The target is a NIF system FeS cluster assembly NifU C-terminal domain-containing protein from the Terrabacteria group.

Target sequence: MKDKEIEKKINEVLDKIRPYLENDGGSVKFNRYENGVVYVTLVGACAGCPLASSTLEDGIETALVNEIPEVIKVINEN

Starting nanobody, numbered sequentially along the chain: QVQLVESGGGLVQAGGSLRLSCAASGSLSRYILVGWYRQAPGKQRELVAAIFGADYITYADSVKGRFTLSRDNAKNTVYLQMNSLKPEDTAVYYCNVASSREYWGQGTQVTVSS

Predicted complex (target, then binder):
Amino acid sequence: MKDKEIEKKINEVLDKIRPYLENDGGSVKFNRYENGVVYVTLVGACAGCPLASSTLEDGIETALVNEIPEVIKVINEN
Amino acid sequence: QVQLVESGGGLVQAGGSLRLSCAASGSLSRYILVGWYRQAPGKQRELVAAIFGADYITYADSVKGRFTLSRDNAKNTVYLQMNSLKPEDTAVYYCNVASSREYWGQGTQVTVSS
Repeated sequence: MKDKEIEKKINEVLDKIRPYLENDGGSVKFNRYENGVVYVTLVGACAGCPLASSTLEDGIETALVNEIPEVIKVINEN
Repeated sequence: QVQLVESGGGLVQAGGSLRLSCAASGSLSRYILVGWYRQAPGKQRELVAAIFGADYITYADSVKGRFTLSRDNAKNTVYLQMNSLKPEDTAVYYCNVASSREYWGQGTQVTVSS
């Protein structure tokens, strides 16, 4: 599978998540995909949510891993 | 903005079961995360179980196979079914919803006696 095709699928999944975050003043930015790892940045109000931020990161990872077989991990580059 | 009210806590013997409920004052579908945390005396609040989006459920390792998280969208209510309870499950259980901001209920005490 080509990385550009995988990145397109990643962005399709993130597009479903982003409206939830934007309603409360945050967002998620796609940075890059390398060797099964998706790098993102939680932006705005999301960056300051200490207990829920790790659960949010795990949830994004779960969604991406389940939807995209090539994805194995998500890292938040905050 | 949203009000969350937990219920269903109480005293139970080890091996027993409880079902916690959390009623929300508004639609739970607005929030990417809906779930439960717990805090034992002298410890930090920890995740118990959460629904991410529509379908993805995460459980803490210590509760997997014993606790079941579910939701009723028509009633704006989330449930935590707790089976095979252990004394180490003793804590205040907090309902939580989150997106870019997080909102908490008042908590309900669960006490598991040996």

All structures and binding outcomes here were computed, and none was measured.

## Candidate 1

R30→S + A98→G + E102→L changed CDR1 and CDR3. Binder R30 had grazed target Y20, A98 had grazed target A52, and E102 had rested against target C49 and A52. The model said the mutations strengthened the interface, and this became the baseline.

Binder L102 lay against target L51 and A52, S30 still grazed target Y20, and G98 made no lasting contact. CDR3 also gained hydrogen bonds to target D24. Leucine probably suited the nonpolar patch better than a carboxylate, though no mutation was isolated.

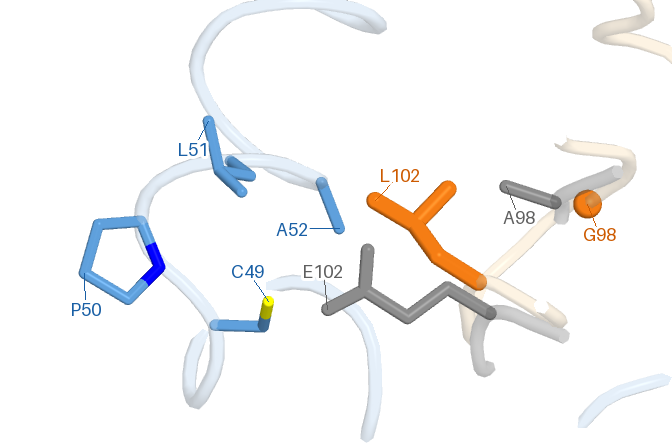
E102→L and A98→G beside target C49, L51 and A52, with old side chains gray, new ones orange and target residues blue. Each close-up shows one of several predicted models, with close polar atoms joined by dashes; a bond that most other predictions lack is treated as absent in the text.

## Candidate 2

S29→D altered a CDR1 serine that only brushed target Y20. The variant was predicted to keep about the same affinity, and the baseline stayed.

The aspartate was equally peripheral, so its charge apparently had little to act on.

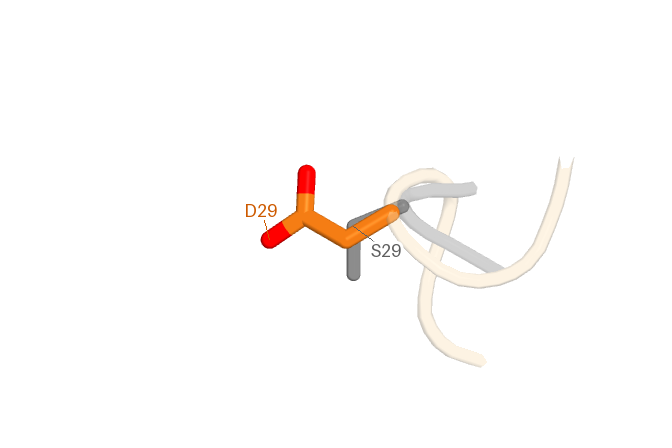
S29→D, with no target residue near enough to draw.

## Candidate 3

In L33→S + T58→Y, the CDR1 leucine had lain against target T55 and L56, while the CDR2 threonine had hardly reached target T62. The computed verdict was improved binding, and both were carried forward.

Binder Y58 settled against target D58, whereas S33 only skimmed target T55. The added helix contact may have outweighed the lost leucine packing.

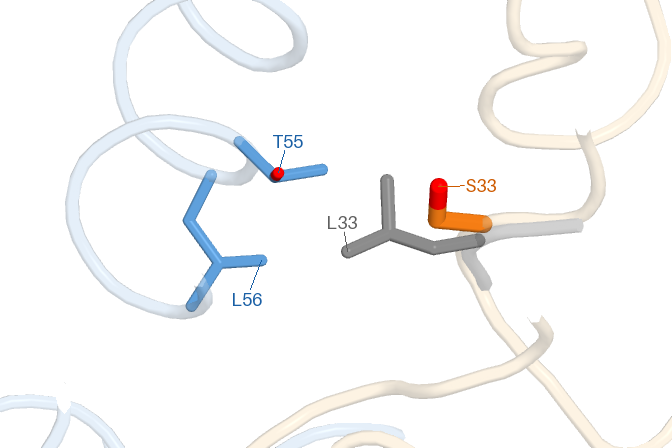
L33→S near target T55 and L56.

## Candidate 4

F52→V + S99→Y replaced the CDR2 ring covering target I17, L56, G59 and I60, and a CDR3 serine against target Y20 and L21. Introduced into the binder, the pair severely compromised predicted affinity and was dropped.

The pose shifted, and V52 reached only target G59. Y99 spread across target L21, C46, A52 and L56 and made new hydrogen bonds. These evidently did not compensate for the uncovered hydrophobic patch, or the tyrosine itself displaced the binder.

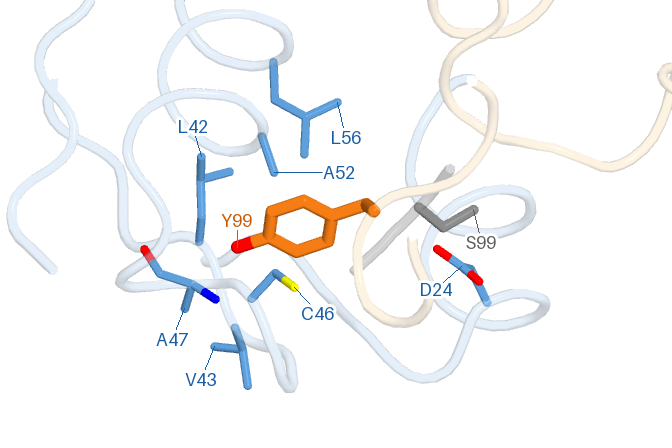
S99→Y among target D24, C46, A47, A52 and L56, with the old binder laid onto the new pose.

## Candidate 5

A54→E + Y58→L changed CDR2, where A54 had no persistent contact and Y58 leaned on target D58. The variant's modelled grip was tighter than before, making it the baseline.

Binder L58 lay along target D58, G59 and T62, while E54 stayed off the target. Leucine plausibly fitted the flat helix surface around the glycine, although a contribution from the glutamate's charge could not be excluded.

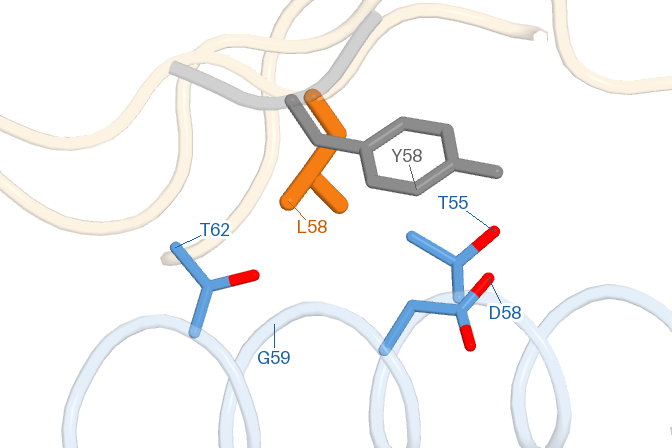
Y58→L against target T55, D58, G59 and T62.

## Candidate 6

I32→S + Y56→L came next. Binder I32 in CDR1 had contacted target I17 and Y20; Y56 in CDR2 had covered target T62, A63 and N66 and hydrogen-bonded to target E67. The model said the pair greatly weakened the interface, and it was set aside.

No reliable pose emerged. Serine probably left a hydrophobic patch bare, but the leucine could also have been responsible.

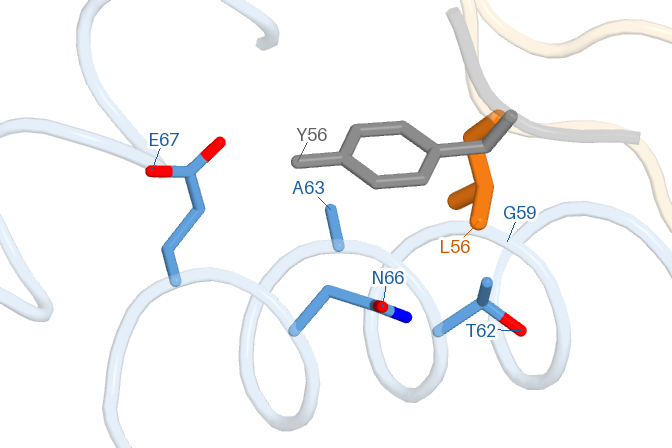
Y56→L near target T62, A63, N66 and E67, with the variant laid onto the earlier pose.

## Candidate 7

L58→Q + S100→R touched CDR2 and CDR3. Binder L58 had lain along target D58, G59 and T62. S100 had nestled against target D24 and C46, hydrogen-bonding to D24 and the backbone of target L21 and G26. The variant lost much of its predicted affinity, so the baseline held.

Q58 scarcely met the helix. R100 kept its backbone bond to target D24 but lost the bonds to target L21 and G26, suggesting that a long cation could not replace a small hydroxyl there.

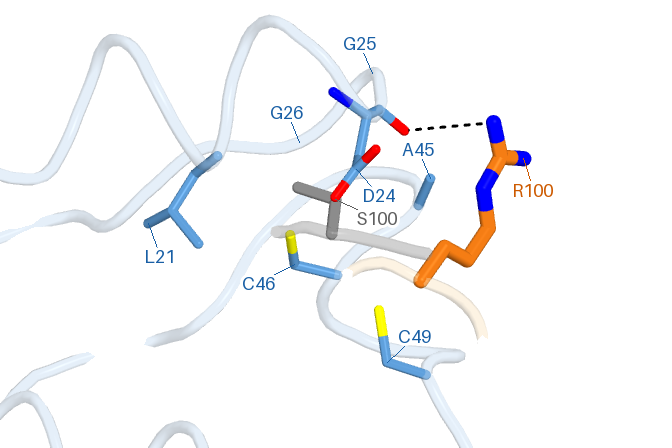
S100→R among target L21, D24, G26, A45 and C46.

## Candidate 8

Y56→I alone replaced the CDR2 tyrosine that touched target T62, A63 and N66 and bonded to target E67. The predicted verdict was improved binding, and it became the baseline.

Isoleucine kept only target T62 and A63, while binder R101 gained a salt bridge to target D24. The tyrosine's hydrogen bond was thus dispensable, and the compact side chain may have let CDR3 seat better.

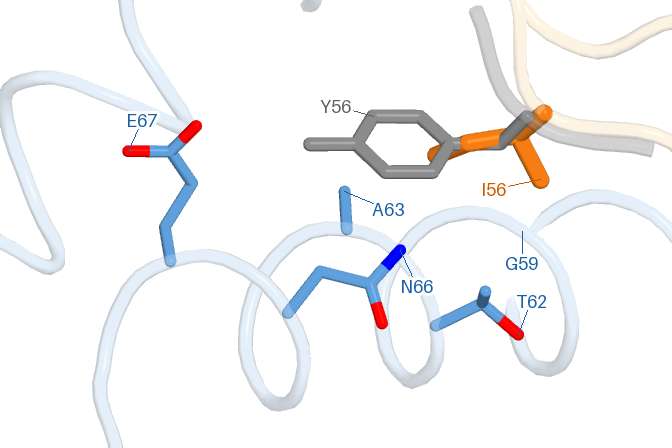
Y56→I beside target T62, A63, N66 and E67.

## Candidate 9

In S29→F + R101→N, the CDR1 serine had brushed target Y20. The CDR3 arginine had rested on target D24 and A45, holding D24 through hydrogen bonds and a salt bridge. Together the mutations gave a sharply compromised computed affinity and were discarded.

The binder could not be placed with confidence. Losing the charge pair was a likely cause, though the bulky phenylalanine remained a suspect.

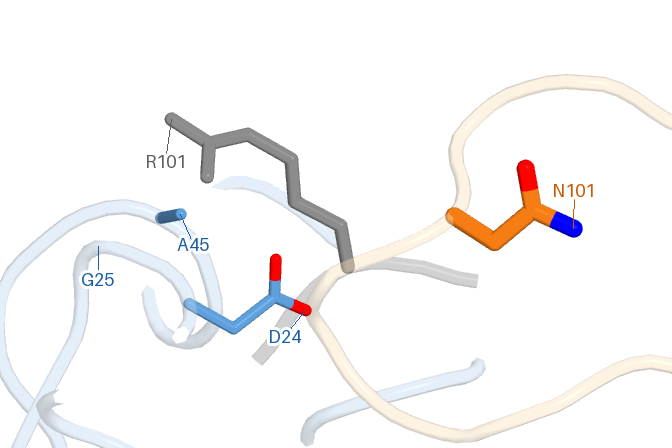
R101→N near target D24, G25 and A45, with the variant laid onto the earlier pose.

## Candidate 10

I56→F + R101→G altered the CDR2 contact with target T62 and A63 and the CDR3 salt bridge to target D24. The predicted grip was far looser than before, and neither was kept.

Again there was no dependable pose. An aromatic ring had been tolerated at binder position 56, which pointed toward the loss of arginine without proving it.

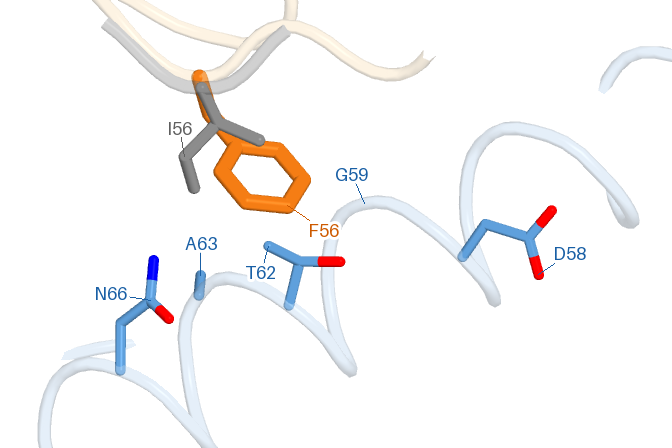
I56→F near target G59, T62, A63 and N66, with the variant laid onto the earlier pose.

## Candidate 11

Y103→R replaced a CDR3 tyrosine that hydrogen-bonded to target D24. The model said this weakened the interface, leaving the baseline in place.

R103 formed a salt bridge with target D24, but binder R101 lost its contact with target A45 and a bond to the D24 backbone. The two arginines may have competed for one aspartate.

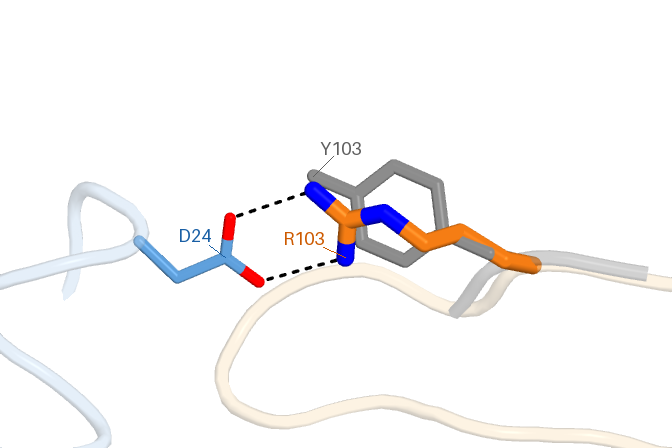
Y103→R beside target D24.

## Candidate 12

I32→T + F52→G + Y103→N spanned all three CDRs. Binder I32 had touched target I17 and Y20, F52 had covered target I17, L56, G59 and I60, and Y103 had bonded to target D24. The variant suffered a large predicted loss of affinity and was dropped.

No credible pose was found. Stripping hydrophobic cover from both sides of target I17 was a plausible cause, but the mutations could not be separated.

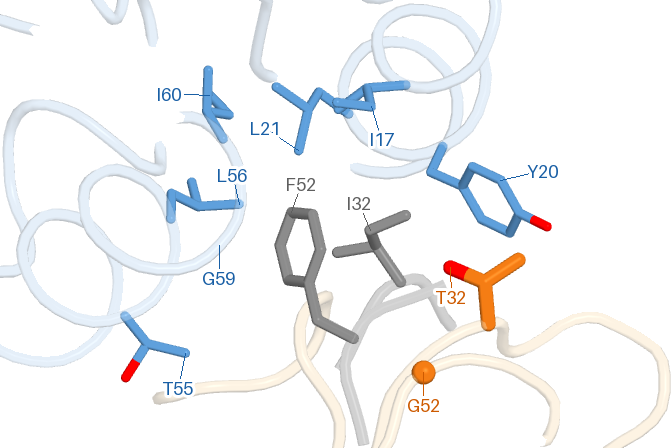
I32→T and F52→G around target I17, Y20, L56 and I60, with the variant laid onto the earlier pose.

## Candidate 13

L102→A shortened the CDR3 side chain lying on target C49, L51 and A52. The computed verdict was reduced binding, so leucine stayed.

Alanine only skimmed target C49 and A52 and missed L51, and binder S100 and R101 lost contacts too. The leucine's bulk probably both covered the patch and steadied the loop.

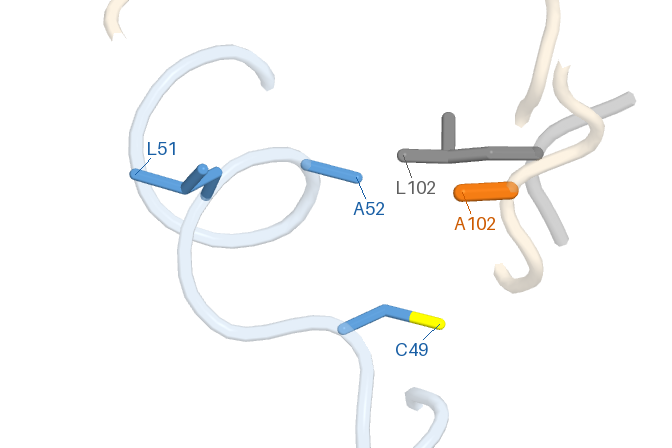
L102→A near target C49, L51 and A52.

## Candidate 14

In F52→Y + S100→T + Y103→M, binder F52 in CDR2 had covered the patch around target L56 and I60. In CDR3, S100 had bonded to target L21, D24, G26 and C46, and Y103 to target D24. The combination severely compromised modelled affinity and was not kept.

The pose was uncertain. A hydroxyl in the hydrophobic patch, an extra methyl at the serine site or the missing tyrosine bond could each have been responsible.

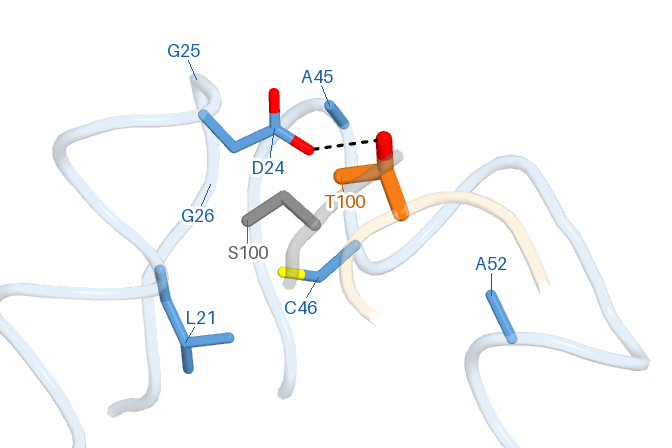
S100→T among target L21, D24, G26 and C46.

## Candidate 15

S29→F + F52→D + S99→P involved all three CDRs. Binder S29 had brushed target Y20, F52 had covered target I17, L56, G59 and I60, and S99 had touched target Y20 and L21. The predicted grip was much looser than before, and the baseline stood.

No trustworthy pose resulted. Burying a carboxylate among hydrophobic residues was probably costly, and proline may have distorted CDR3.

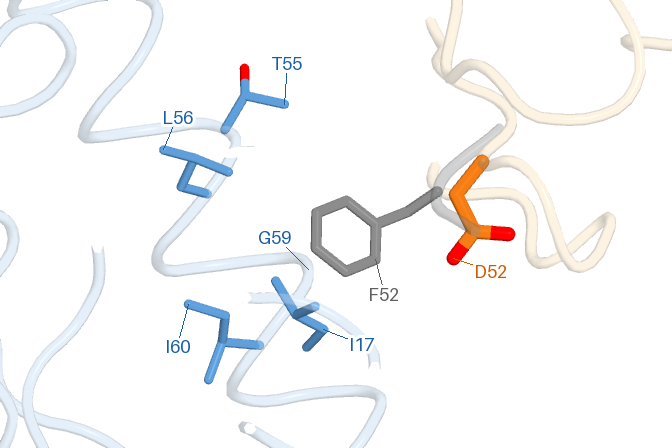
F52→D facing target I17, L56, G59 and I60, with the variant laid onto the earlier pose.

## Candidate 16

In S29→A + S33→F + L102→P, the CDR1 serines had grazed target Y20 and T55, respectively, and the CDR3 leucine had covered target C49, L51 and A52. The model said the mutations weakened the interface, and they were dropped.

A29 stayed peripheral and F33 gained contact with target A52 and T55, but P102 missed target L51. Binder S100 and R101 lost the same contacts as with L102→A, implicating the missing leucine.

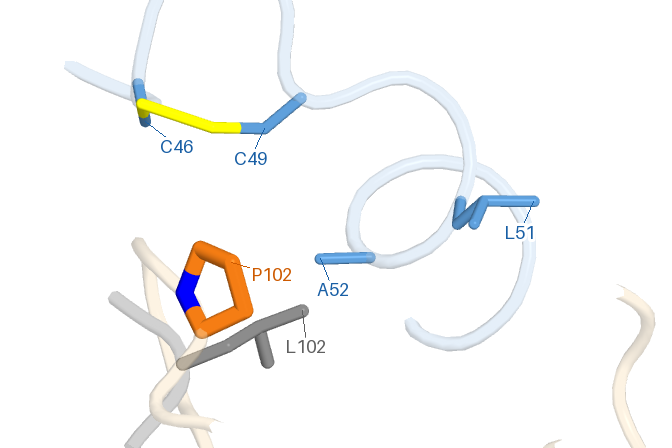
L102→P beside target C46, C49, L51 and A52.

## The final design

Candidate 8 was the best overall, with a confidently modelled interface and far better predicted binding than the start. It carried R30→S + L33→S + A54→E + Y56→I + T58→L + A98→G + E102→L.

Final sequence: QVQLVESGGGLVQAGGSLRLSCAASGSLSSYISVGWYRQAPGKQRELVAAIFGEDIILYADSVKGRFTLSRDNAKNTVYLQMNSLKPEDTAVYYCNVGSSRLYWGQGTQVTVSS

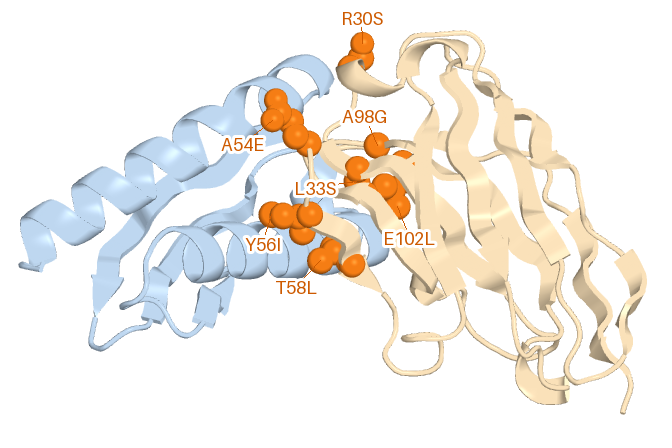
The final complex, with the target pale blue, the binder pale orange and side chains that differ from the start as orange spheres.

## What the target wanted

The predictions favored hydrophobic cover on the target's helices: binder I32 on target I17 and Y20, F52 on target I17, L56, G59 and I60, and aliphatic I56 and L58 along target D58 to A63. Binder L102 covered target C49, L51 and A52, with framework Y37, R45 and W104 also meeting target L51.

Around target D24 they favored a precise polar arrangement: a small S100 bonding to the target backbone, R101 supplying the salt bridge and Y103 a neutral hydrogen bond.

Single mutations argued against shrinking binder L102 or adding a second arginine at 103. Every candidate that replaced binder I32, F52, S100 or R101 fared far worse in the predictions, although each carried other mutations too.